# Designing a nanobody against a nucleotide pyrophosphohydrolase

The target is a nucleotide pyrophosphohydrolase from Aquificota, or possibly one domain of it: MEEKDKISRFDMKLAEEITNLERFIIKSPLGTKEFWSEWQQKLGEIVITKSAIKKTLSTYKYKPSDEKLLKLEATLEAYKEIASYLELLRITALKLKGIDVDAWDIFDINNTEDEEDDYI

The starting nanobody, numbered sequentially along the chain: QVQLVESGGGLVQPGRSLRLSCAASGYTSNFPIMAWYRQAPGKQRELVASILLGGTALYADSVKGRFTISRDNGKNTVYLQMNSLKPEDTAVYYCNVGAGKYWGQGTQVTVSS

This is the structural model for those sequences.
């Protein structure tokens, strides 16, 4: 695997993120101290990377081929999926502890993309 | 451009099994997360199960031990094996990919004597 541009670096990072997410779920039982600490750290990392991809997309509107743009857009969508999954894990962990979570529609987390940019 | 084709729903008696399938097309990469949701009349849509690219799964408590989610990455397809079905499992089942961006049309599962 060769890294030829920013798009290749994001694809490699995405593969690592999915692997790390699976390790996290296996190693950290939902609702434990370990789970919450790692959950918070992973959400922060995903938000930062999502913002970086979004910024790169803004640049590439005027330069790369349609294939490179489509690939980077797919990578952004994958990071949105990971963020939604982290929210699902949070809701699941709360329900396991008997906390009734009224608003667990995971799609709302992706509707705050502008706020996530402000997070940094 | 992404299309989801769901199959396997139907009417069954309590205690029986059904297997749902959802094939995703129009996308060149595997989705990191594939999921099944369900919505019963008068209820909110709820997650049934999700599965990561490497096969790690998450289940709703109400289906743990009875349902099994799996995926075939070569076919970009997700499955839901539903055993020991109960009337409470009656719902429209939706497959989802793309963080809510792409939904199947839904397949009805009815569990009734």
């Amino acid at each position: 695997m060769e890294e030829k541009d920013k798009i290749s670096r994001f694809d490699m990072k995405l593969a690592e993120e999915i692997t790390n997410l699976e390790r996290f779920i296996i190693k950290s039982p939902l609702g434990t101290k370990e789970f919450w600490s790692e959950w918070q750290q992973k959400l922060g990392e995903i938000v930062i990377t999502k913002s970086a991809i979004k910024k790169t997309l803004s640049t590439y509107k005027y330069k790369p081929s349609d294939e490179k743009l489509l690939k980077l857009e797919a990578t952004l969508e994958a990071y949105k999926e990971i963020a939604s999954y982290l929210e699902l894990l949070r809701i699941t962990a709360l329900k396991l502890k008997g906390i009734d979570v009224d608003a667990w529609d995971i799609f709302d987390i992706n509707n705050t993309e502008d706020e996530e940019d402000d997070y940094i | 451009q992404v299309q989801l084709v769901e199959s396997g729903g139907g009417l069954v008696q309590p205690g029986r099994s059904l297997r749902l399938s959802c094939a995703a097309s129009g996308y060149t990469s595997n989705f990191p997360i594939m999921a099944w949701y369900r919505q019963a009349p008068g209820k909110q849509r709820e997650l049934v199960a999700s599965i990561l690219l490497g096969g790690t799964a998450l289940y709703a408590d109400s289906v743990k031990g009875r349902f099994t989610i799996s995926r075939d990455n070569g076919k970009n397809t997700v499955y839901l094996q539903m055993n020991s079905l109960k009337p409470e499992d009656t719902a429209v089942y939706y497959c989802n990919v793309g963080a809510g961006k792409y939904w199947g049309q839904g397949t009805q599962v009815t569990v009734s004597s």

All structures and binding changes here come from computation, not measurement.

## 1. What does p.Gly55Asn do in CDR2?

Predicted binding is about the same. The binder's Gly55 hydrogen-bonds through its backbone to target Glu22, whereas asparagine only grazes that residue. Binder Pro32 gains contact with target Glu81, perhaps compensating. The starting design remains the parent.

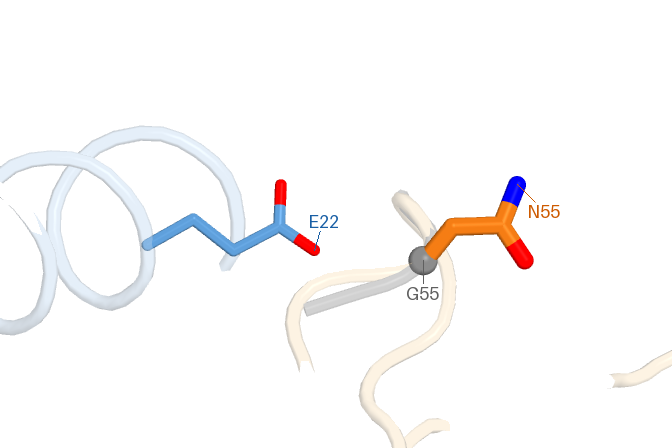
p.Gly55Asn beside target Glu22, with the old side chain gray, the new one orange and target residues blue. Only one of the repeated predictions is pictured each time, with dashes for its possible hydrogen bonds; only those that persist from model to model count as bonds in the text.

## 2. How do p.Ile33Phe and p.Gly98Asp fare together?

They are predicted to diminish binding greatly. Both original residues make backbone hydrogen bonds to target Glu81, and Ile33 also rests against target Tyr85. The mutant has no reliable placement. A bulkier ring might crowd the site, or aspartate might repel Glu81.

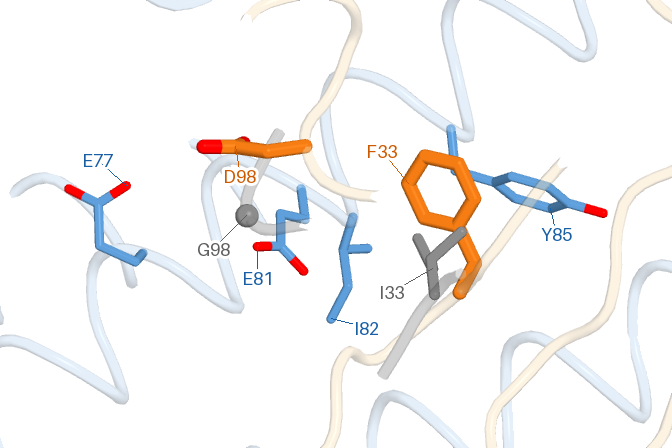
p.Ile33Phe and p.Gly98Asp with target Glu77, Glu81, Ile82 and Tyr85.

## 3. What follows from p.Thr56Val with p.Ala99Glu?

Predicted affinity is higher, and this mutant becomes the parent. Valine swaps threonine's hydroxyl for a methyl, keeping contact with target Glu22 and Ile25 and adding Ile26, a plausible hydrophobic match. In CDR3, Glu99 stays against target Glu81 and trades Lys80 for Ser84. Either mutation could be responsible.

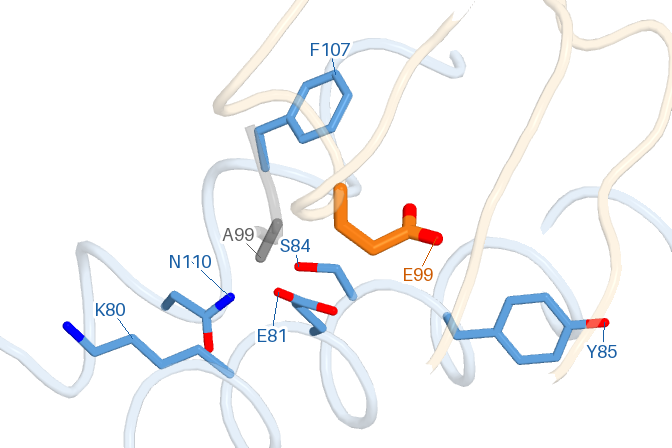
p.Ala99Glu with target Lys80, Glu81, Ser84 and Tyr85.

## 4. What about p.Phe31Lys, p.Pro32Leu, p.Leu52His and p.Gly98Arg?

The set is predicted to destabilize the complex severely, leaving no dependable pose. In the parent, Pro32 contacts target Ile18 and Ala78, while Leu52 lies against target Leu21, Glu22 and Tyr85. Polar histidine may suit that largely hydrophobic patch poorly, though four mutations obscure the cause.

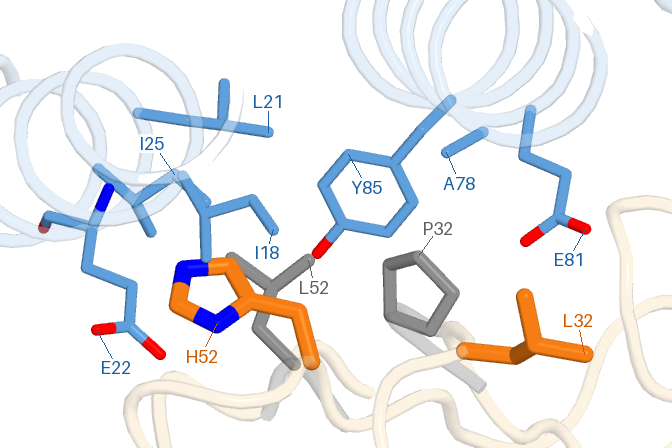
p.Leu52His and p.Pro32Leu overlaid on the parent's pose, near target Ile18, Leu21, Glu22 and Tyr85.

## 5. How does CDR3 respond to p.Gly98Asn and p.Glu99Trp?

Predicted binding is much weaker. Asn98 only brushes target Glu81, as glycine does in the parent. Trp99 keeps contact with Glu81 but loses target Ser84. That seems little for so large a drop; losing glycine's backbone freedom may also matter.

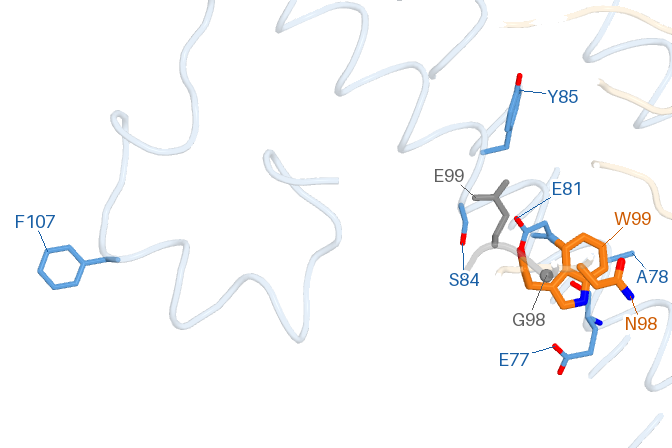
p.Glu99Trp and p.Gly98Asn near target Glu81, Ser84 and Tyr85.

## 6. What comes of p.Tyr27Met, p.Ser50Asp, p.Leu53Tyr and p.Gly98Leu?

This combination is expected to reduce affinity sharply. The parent's Ser50 hydrogen-bonds to target Tyr85, and its Leu53 contacts target Ile18. The mutant cannot be placed with confidence. Burying a charge at position 50 could be costly, and Gly98 is again replaced.

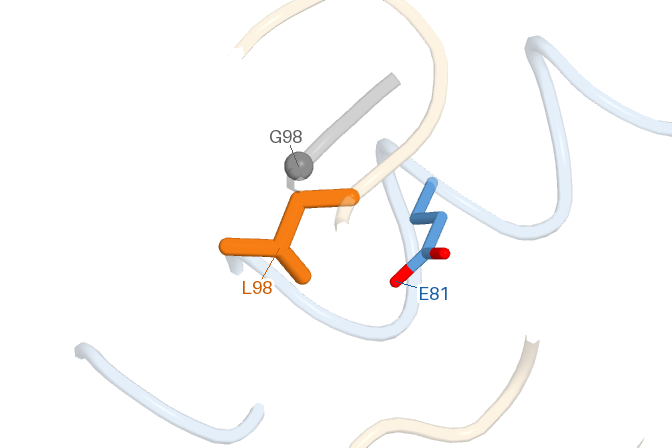
p.Gly98Leu beside target Glu81.

## 7. What if CDR2 takes p.Leu52Met, p.Leu53Ser, p.Gly55Glu and p.Leu58Ile?

Predicted affinity is far lower, and the binder shifts. Position 52 leaves target Leu21, Glu22 and Tyr85 for Trp36 and Gln40. Position 58 leaves target Leu88 and Leu89 for Ser37, Gln40 and Gln41. Ser53 and Glu55 find no lasting partner. Lost hydrophobic packing or repulsion from target Glu22 might explain the move.

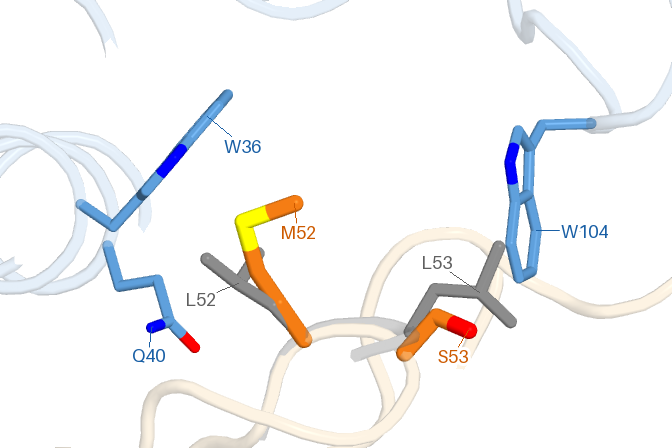
p.Leu52Met and p.Leu53Ser near target Trp36, Gln40 and Trp104, with the parent overlaid on the new pose.

## 8. What does p.Leu58Ile do alone?

It is predicted to boost binding and joins the parent. Isoleucine keeps leucine's contacts with target Leu88 and Leu89 and adds Tyr85, although binder Pro32 loosens from target Ile18. Branching nearer the backbone seems to fit this hydrophobic surface better. A useful mutation can thus hide within an unfavorable set.

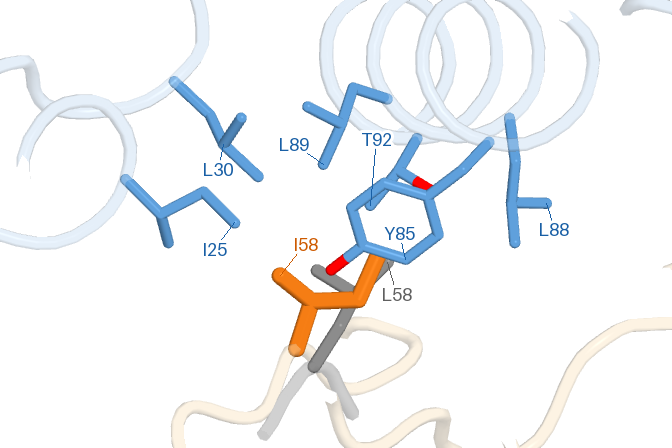
p.Leu58Ile with target Tyr85, Leu88 and Leu89.

## 9. How do p.Tyr27Phe, p.Phe31Glu, p.Leu52Phe and p.Gly55Arg combine?

They are predicted to diminish binding drastically, and no trustworthy pose emerges. The parent's Tyr27 and Phe31 are peripheral, but Leu52 is well packed and Gly55 hydrogen-bonds to target Glu22. Phenylalanine may be too bulky at position 52, and Glu31 could repel target Glu81.

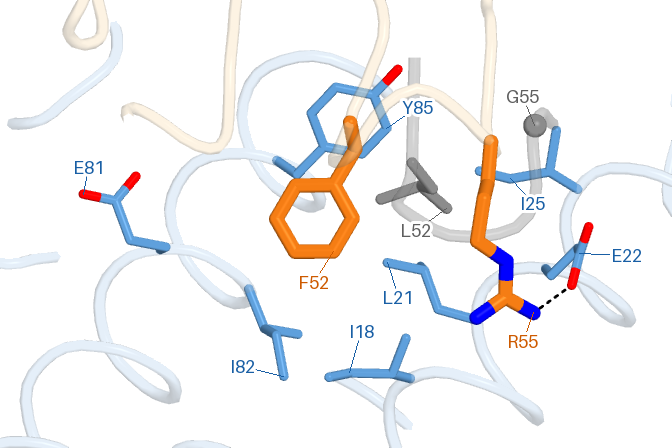
p.Leu52Phe and p.Gly55Arg near target Leu21, Glu22 and Tyr85.

## 10. What is the effect of p.Tyr27Leu, p.Ile33Asn, p.Tyr59Ser and p.Gly98Arg?

Predicted binding is far weaker, with the binder's position unresolved. Of the replaced residues, only Ile33 makes substantial contact, against target Glu81 and Tyr85. Asparagine would remove that nonpolar packing, though losing Gly98 could matter as much.

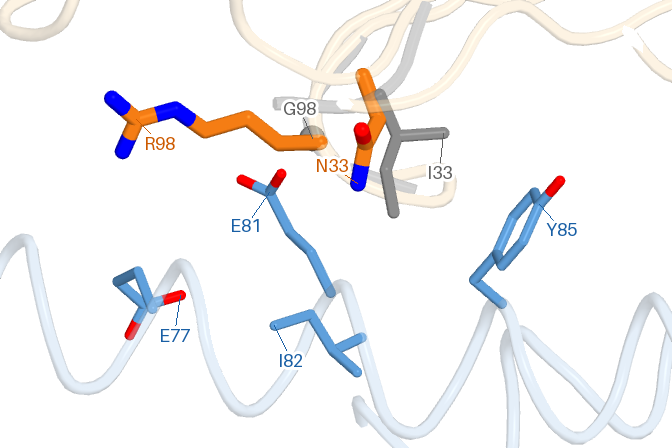
p.Ile33Asn and p.Gly98Arg overlaid on the parent's pose, near target Glu81 and Tyr85.

## 11. What happens with p.Pro32Phe in CDR1?

It is expected to reduce affinity. Proline lightly touches target Ile18, Ala78 and Glu81, while phenylalanine settles against Ile18 only. That contact may not repay the loss of proline's restraint on the loop.

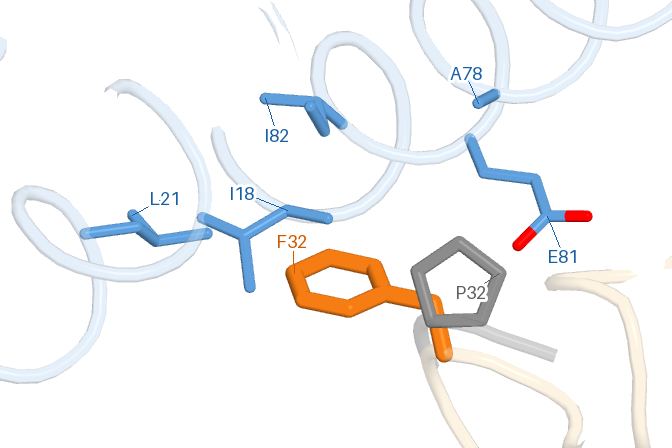
p.Pro32Phe with target Ile18, Ala78 and Glu81.

## 12. What about pairing p.Leu53Tyr with p.Gly100Arg?

Predicted affinity is essentially unchanged, so the parent stays. Tyr53 skims target Ile18 and Glu22, like leucine. Where Gly100 only grazes target Phe107, arginine hydrogen-bonds to the backbone of target Ser84. The binder's Arg45 and Trp103 also engage target Trp104, yet these extra contacts bring no clear predicted gain.

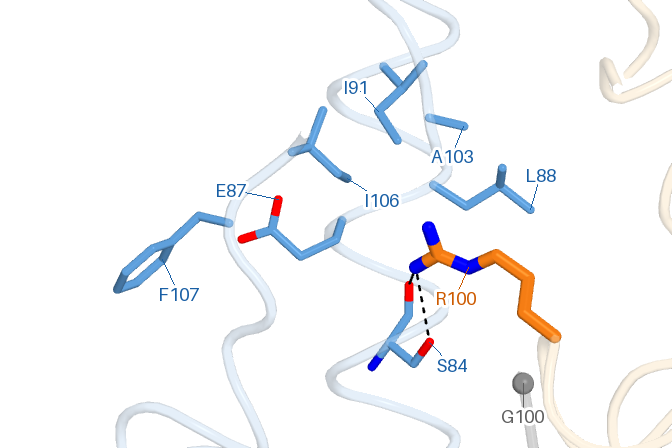
p.Gly100Arg near target Ser84, Ile106 and Phe107.

## 13. How does p.Pro32Trp compare with the parent?

It is predicted to destabilize the complex markedly. Tryptophan presses on target Ile18 and Ala78 more than proline does, but binder Gly55 loses its hydrogen bond to target Glu22. The large ring may disturb the seating of CDR2.

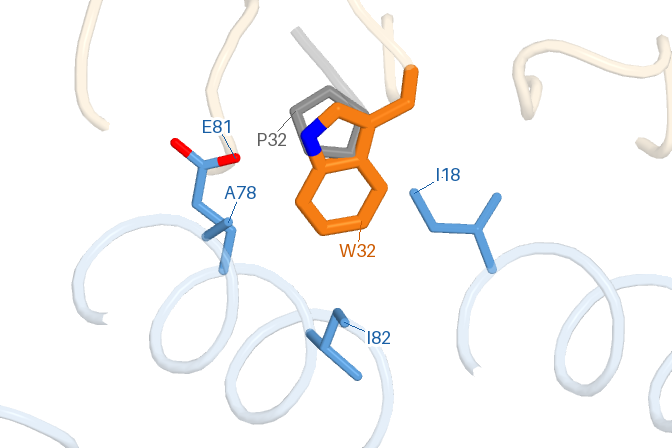
p.Pro32Trp with target Ile18, Ala78, Glu81 and Ile82.

## 14. What does p.Leu53Tyr contribute by itself?

Predicted binding holds about level, and the parent is retained. Leucine brushes target Ile18 and Glu22, and tyrosine only Glu22. This position appears to sit at the rim, where either side chain matters little.

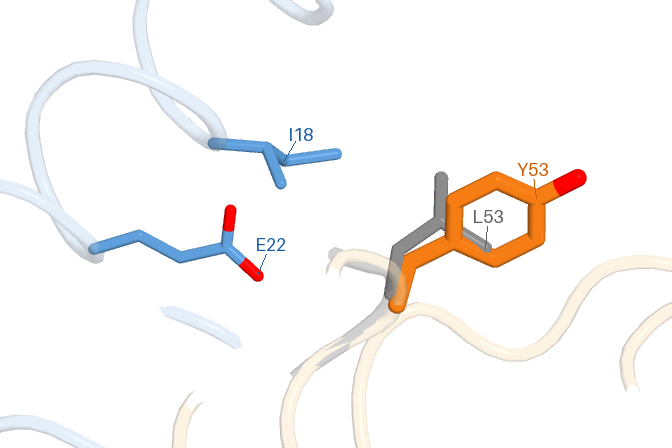
p.Leu53Tyr with target Ile18 and Glu22.

## 15. What results from p.Ser50Trp, p.Leu52Tyr, p.Val56Leu and p.Glu99Tyr?

Predicted affinity is much lower, and no convincing pose is found. All four side chains grow. In the parent, Ser50, Leu52 and Glu99 all border target Tyr85, so three new rings could overcrowd it.

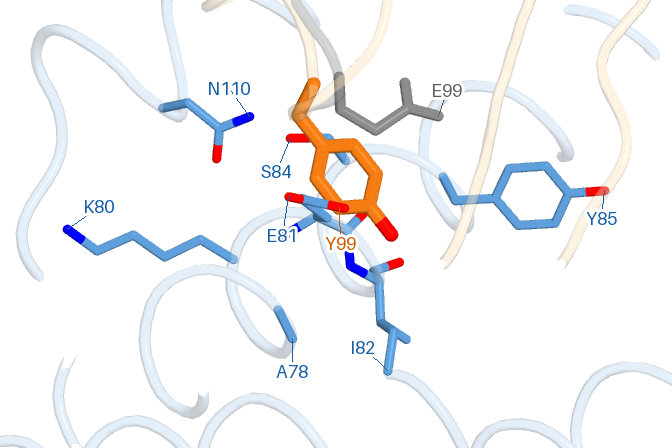
p.Glu99Tyr overlaid on the parent's pose, near target Glu81, Ser84 and Tyr85.

## 16. Where do p.Ser50Tyr, p.Gly54Ser, p.Glu99Gly and p.Gly100Ser lead?

They are expected to reduce affinity greatly, and the binder sits differently. Tyr50 hydrogen-bonds to target Thr92, and Ser100 to target Glu81. However, position 54 loses its backbone bond to target Glu22, and position 99 no longer packs against target Glu81, Ser84 and Tyr85. The new bonds apparently cannot replace those anchors.

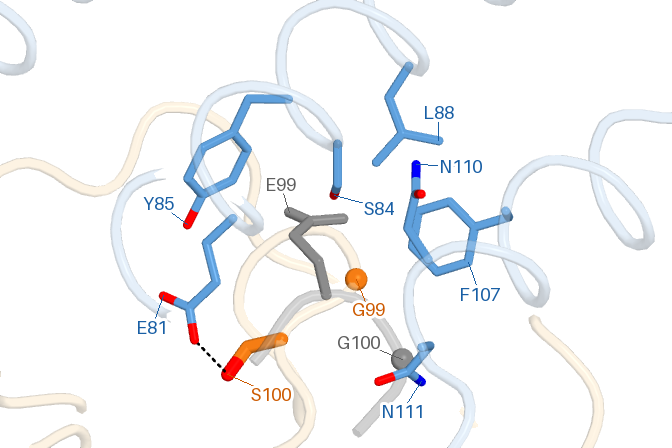
p.Glu99Gly and p.Gly100Ser near target Glu81, Ser84 and Phe107.

## 17. What do p.Pro32Phe, p.Leu53Tyr, p.Gly54His and p.Gly100Arg do together?

They are predicted to stabilize the complex, and all four enter the parent. Phe32 now lies against target Asp11, Leu14, Ala15 and Ile18. His54 keeps glycine's backbone bond to target Glu22 and adds packing and another hydrogen bond. Arg100 bonds to both the backbone and side chain of target Ser84 and rests on Ile106 and Phe107. Tyr53 stays peripheral.

The gain comes despite binder Gly55 losing its bond to target Glu22, and binder Lys101 its salt bridge to target Glu77. Since p.Pro32Phe alone is unfavorable and the Tyr53–Arg100 pair neutral, His54 or cooperation among the mutations may be responsible.

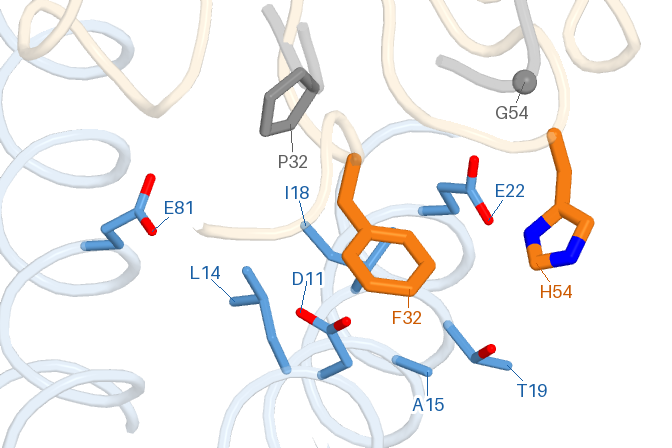
p.Pro32Phe and p.Gly54His with target Asp11, Leu14, Ala15, Ile18 and Glu22.

## 18. How do p.Asn30Lys and p.Arg100Ile affect binding?

Predicted binding is weaker. Asn30 hydrogen-bonds to target Asp11, but lysine finds no stable contact despite its complementary charge. Ile100 keeps target Phe107 while losing Ile106 and the bonds to Ser84. Binder Glu99 also loses its Ser84 bond. Missing polar links at either site could explain the decline.

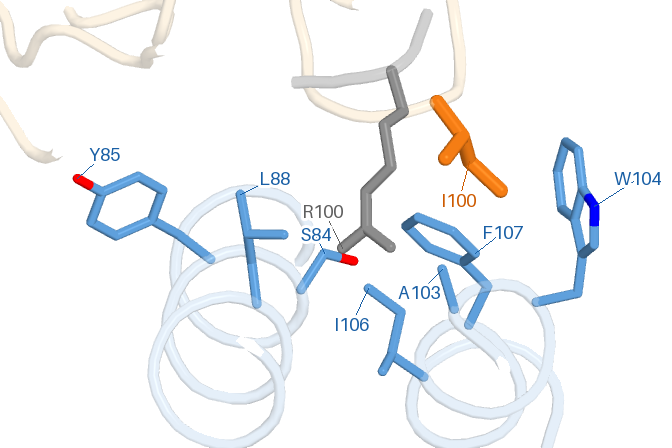
p.Arg100Ile with target Ser84, Ile106 and Phe107.

## 19. What changes with p.Ser29Asn and p.Phe32Leu?

The pair is predicted to diminish binding. Position 29 drifts from the edge of target Ile7 and Asp11 toward Ala74. Leu32 keeps target Ile18 but exchanges Asp11, Leu14 and Ala15 for Glu81 and Ile82. Binder Lys101 regains its salt bridge, but that apparently does not offset the lost packing.

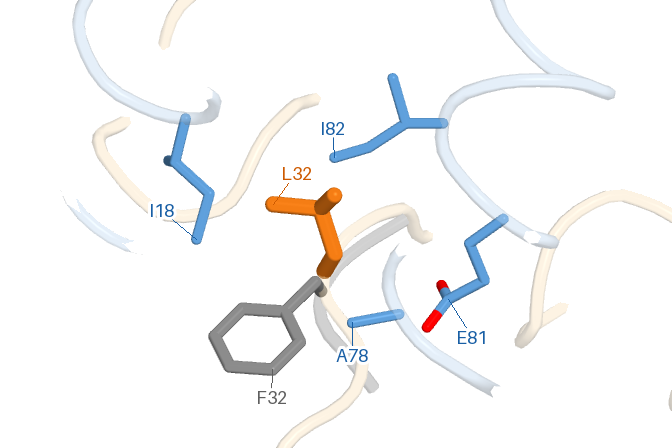
p.Phe32Leu near target Ile18, Glu81 and Ile82, with the parent overlaid on the new pose.

## What does this target want from a binder?

Mutant 17 is the best design, with a confidently modelled interface and much higher predicted affinity than the start. It carries p.Pro32Phe, p.Leu53Tyr, p.Gly54His, p.Thr56Val, p.Leu58Ile, p.Ala99Glu and p.Gly100Arg.

Its sequence: QVQLVESGGGLVQPGRSLRLSCAASGYTSNFFIMAWYRQAPGKQRELVASILYHGVAIYADSVKGRFTISRDNGKNTVYLQMNSLKPEDTAVYYCNVGERKYWGQGTQVTVSS

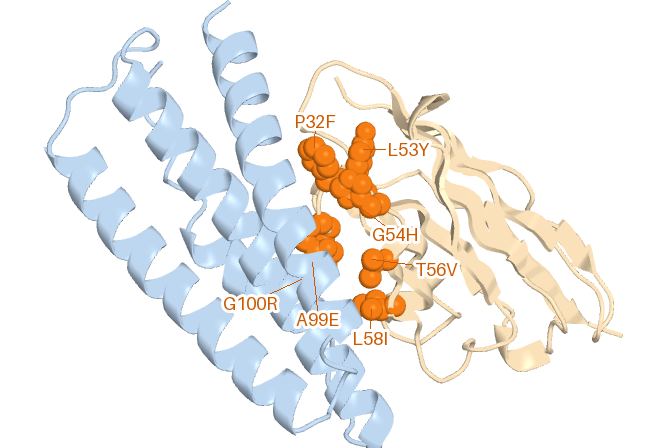
The whole final complex, with the target pale blue, the binder pale orange and the changed side chains as orange spheres.

The predictions favor medium-sized aliphatic side chains across the target's helices: binder Ile33 and Leu52 against Ile18 and Tyr85, Val56 against Ile25 and Ile26, and Ile58 against Leu30 and Leu89. Binder Phe32 suits the patch around target Leu14 and Ala15, but only alongside its companion mutations.

Around this core, they favor hydrogen-bonding side chains: binder Asn30 to target Asp11, Ser50 to Tyr85, His54 to Glu22, and Glu99 and Arg100 to Ser84. Binder position 53 accepts leucine or tyrosine.

They disfavor tryptophan at binder position 32. Every mutant replacing the binder's Ile33, Ser50, Leu52 or Gly98 also has far weaker predicted binding. None of those replacements is tested alone, but keeping these residues and avoiding extra bulk around target Tyr85 is the course the predictions support.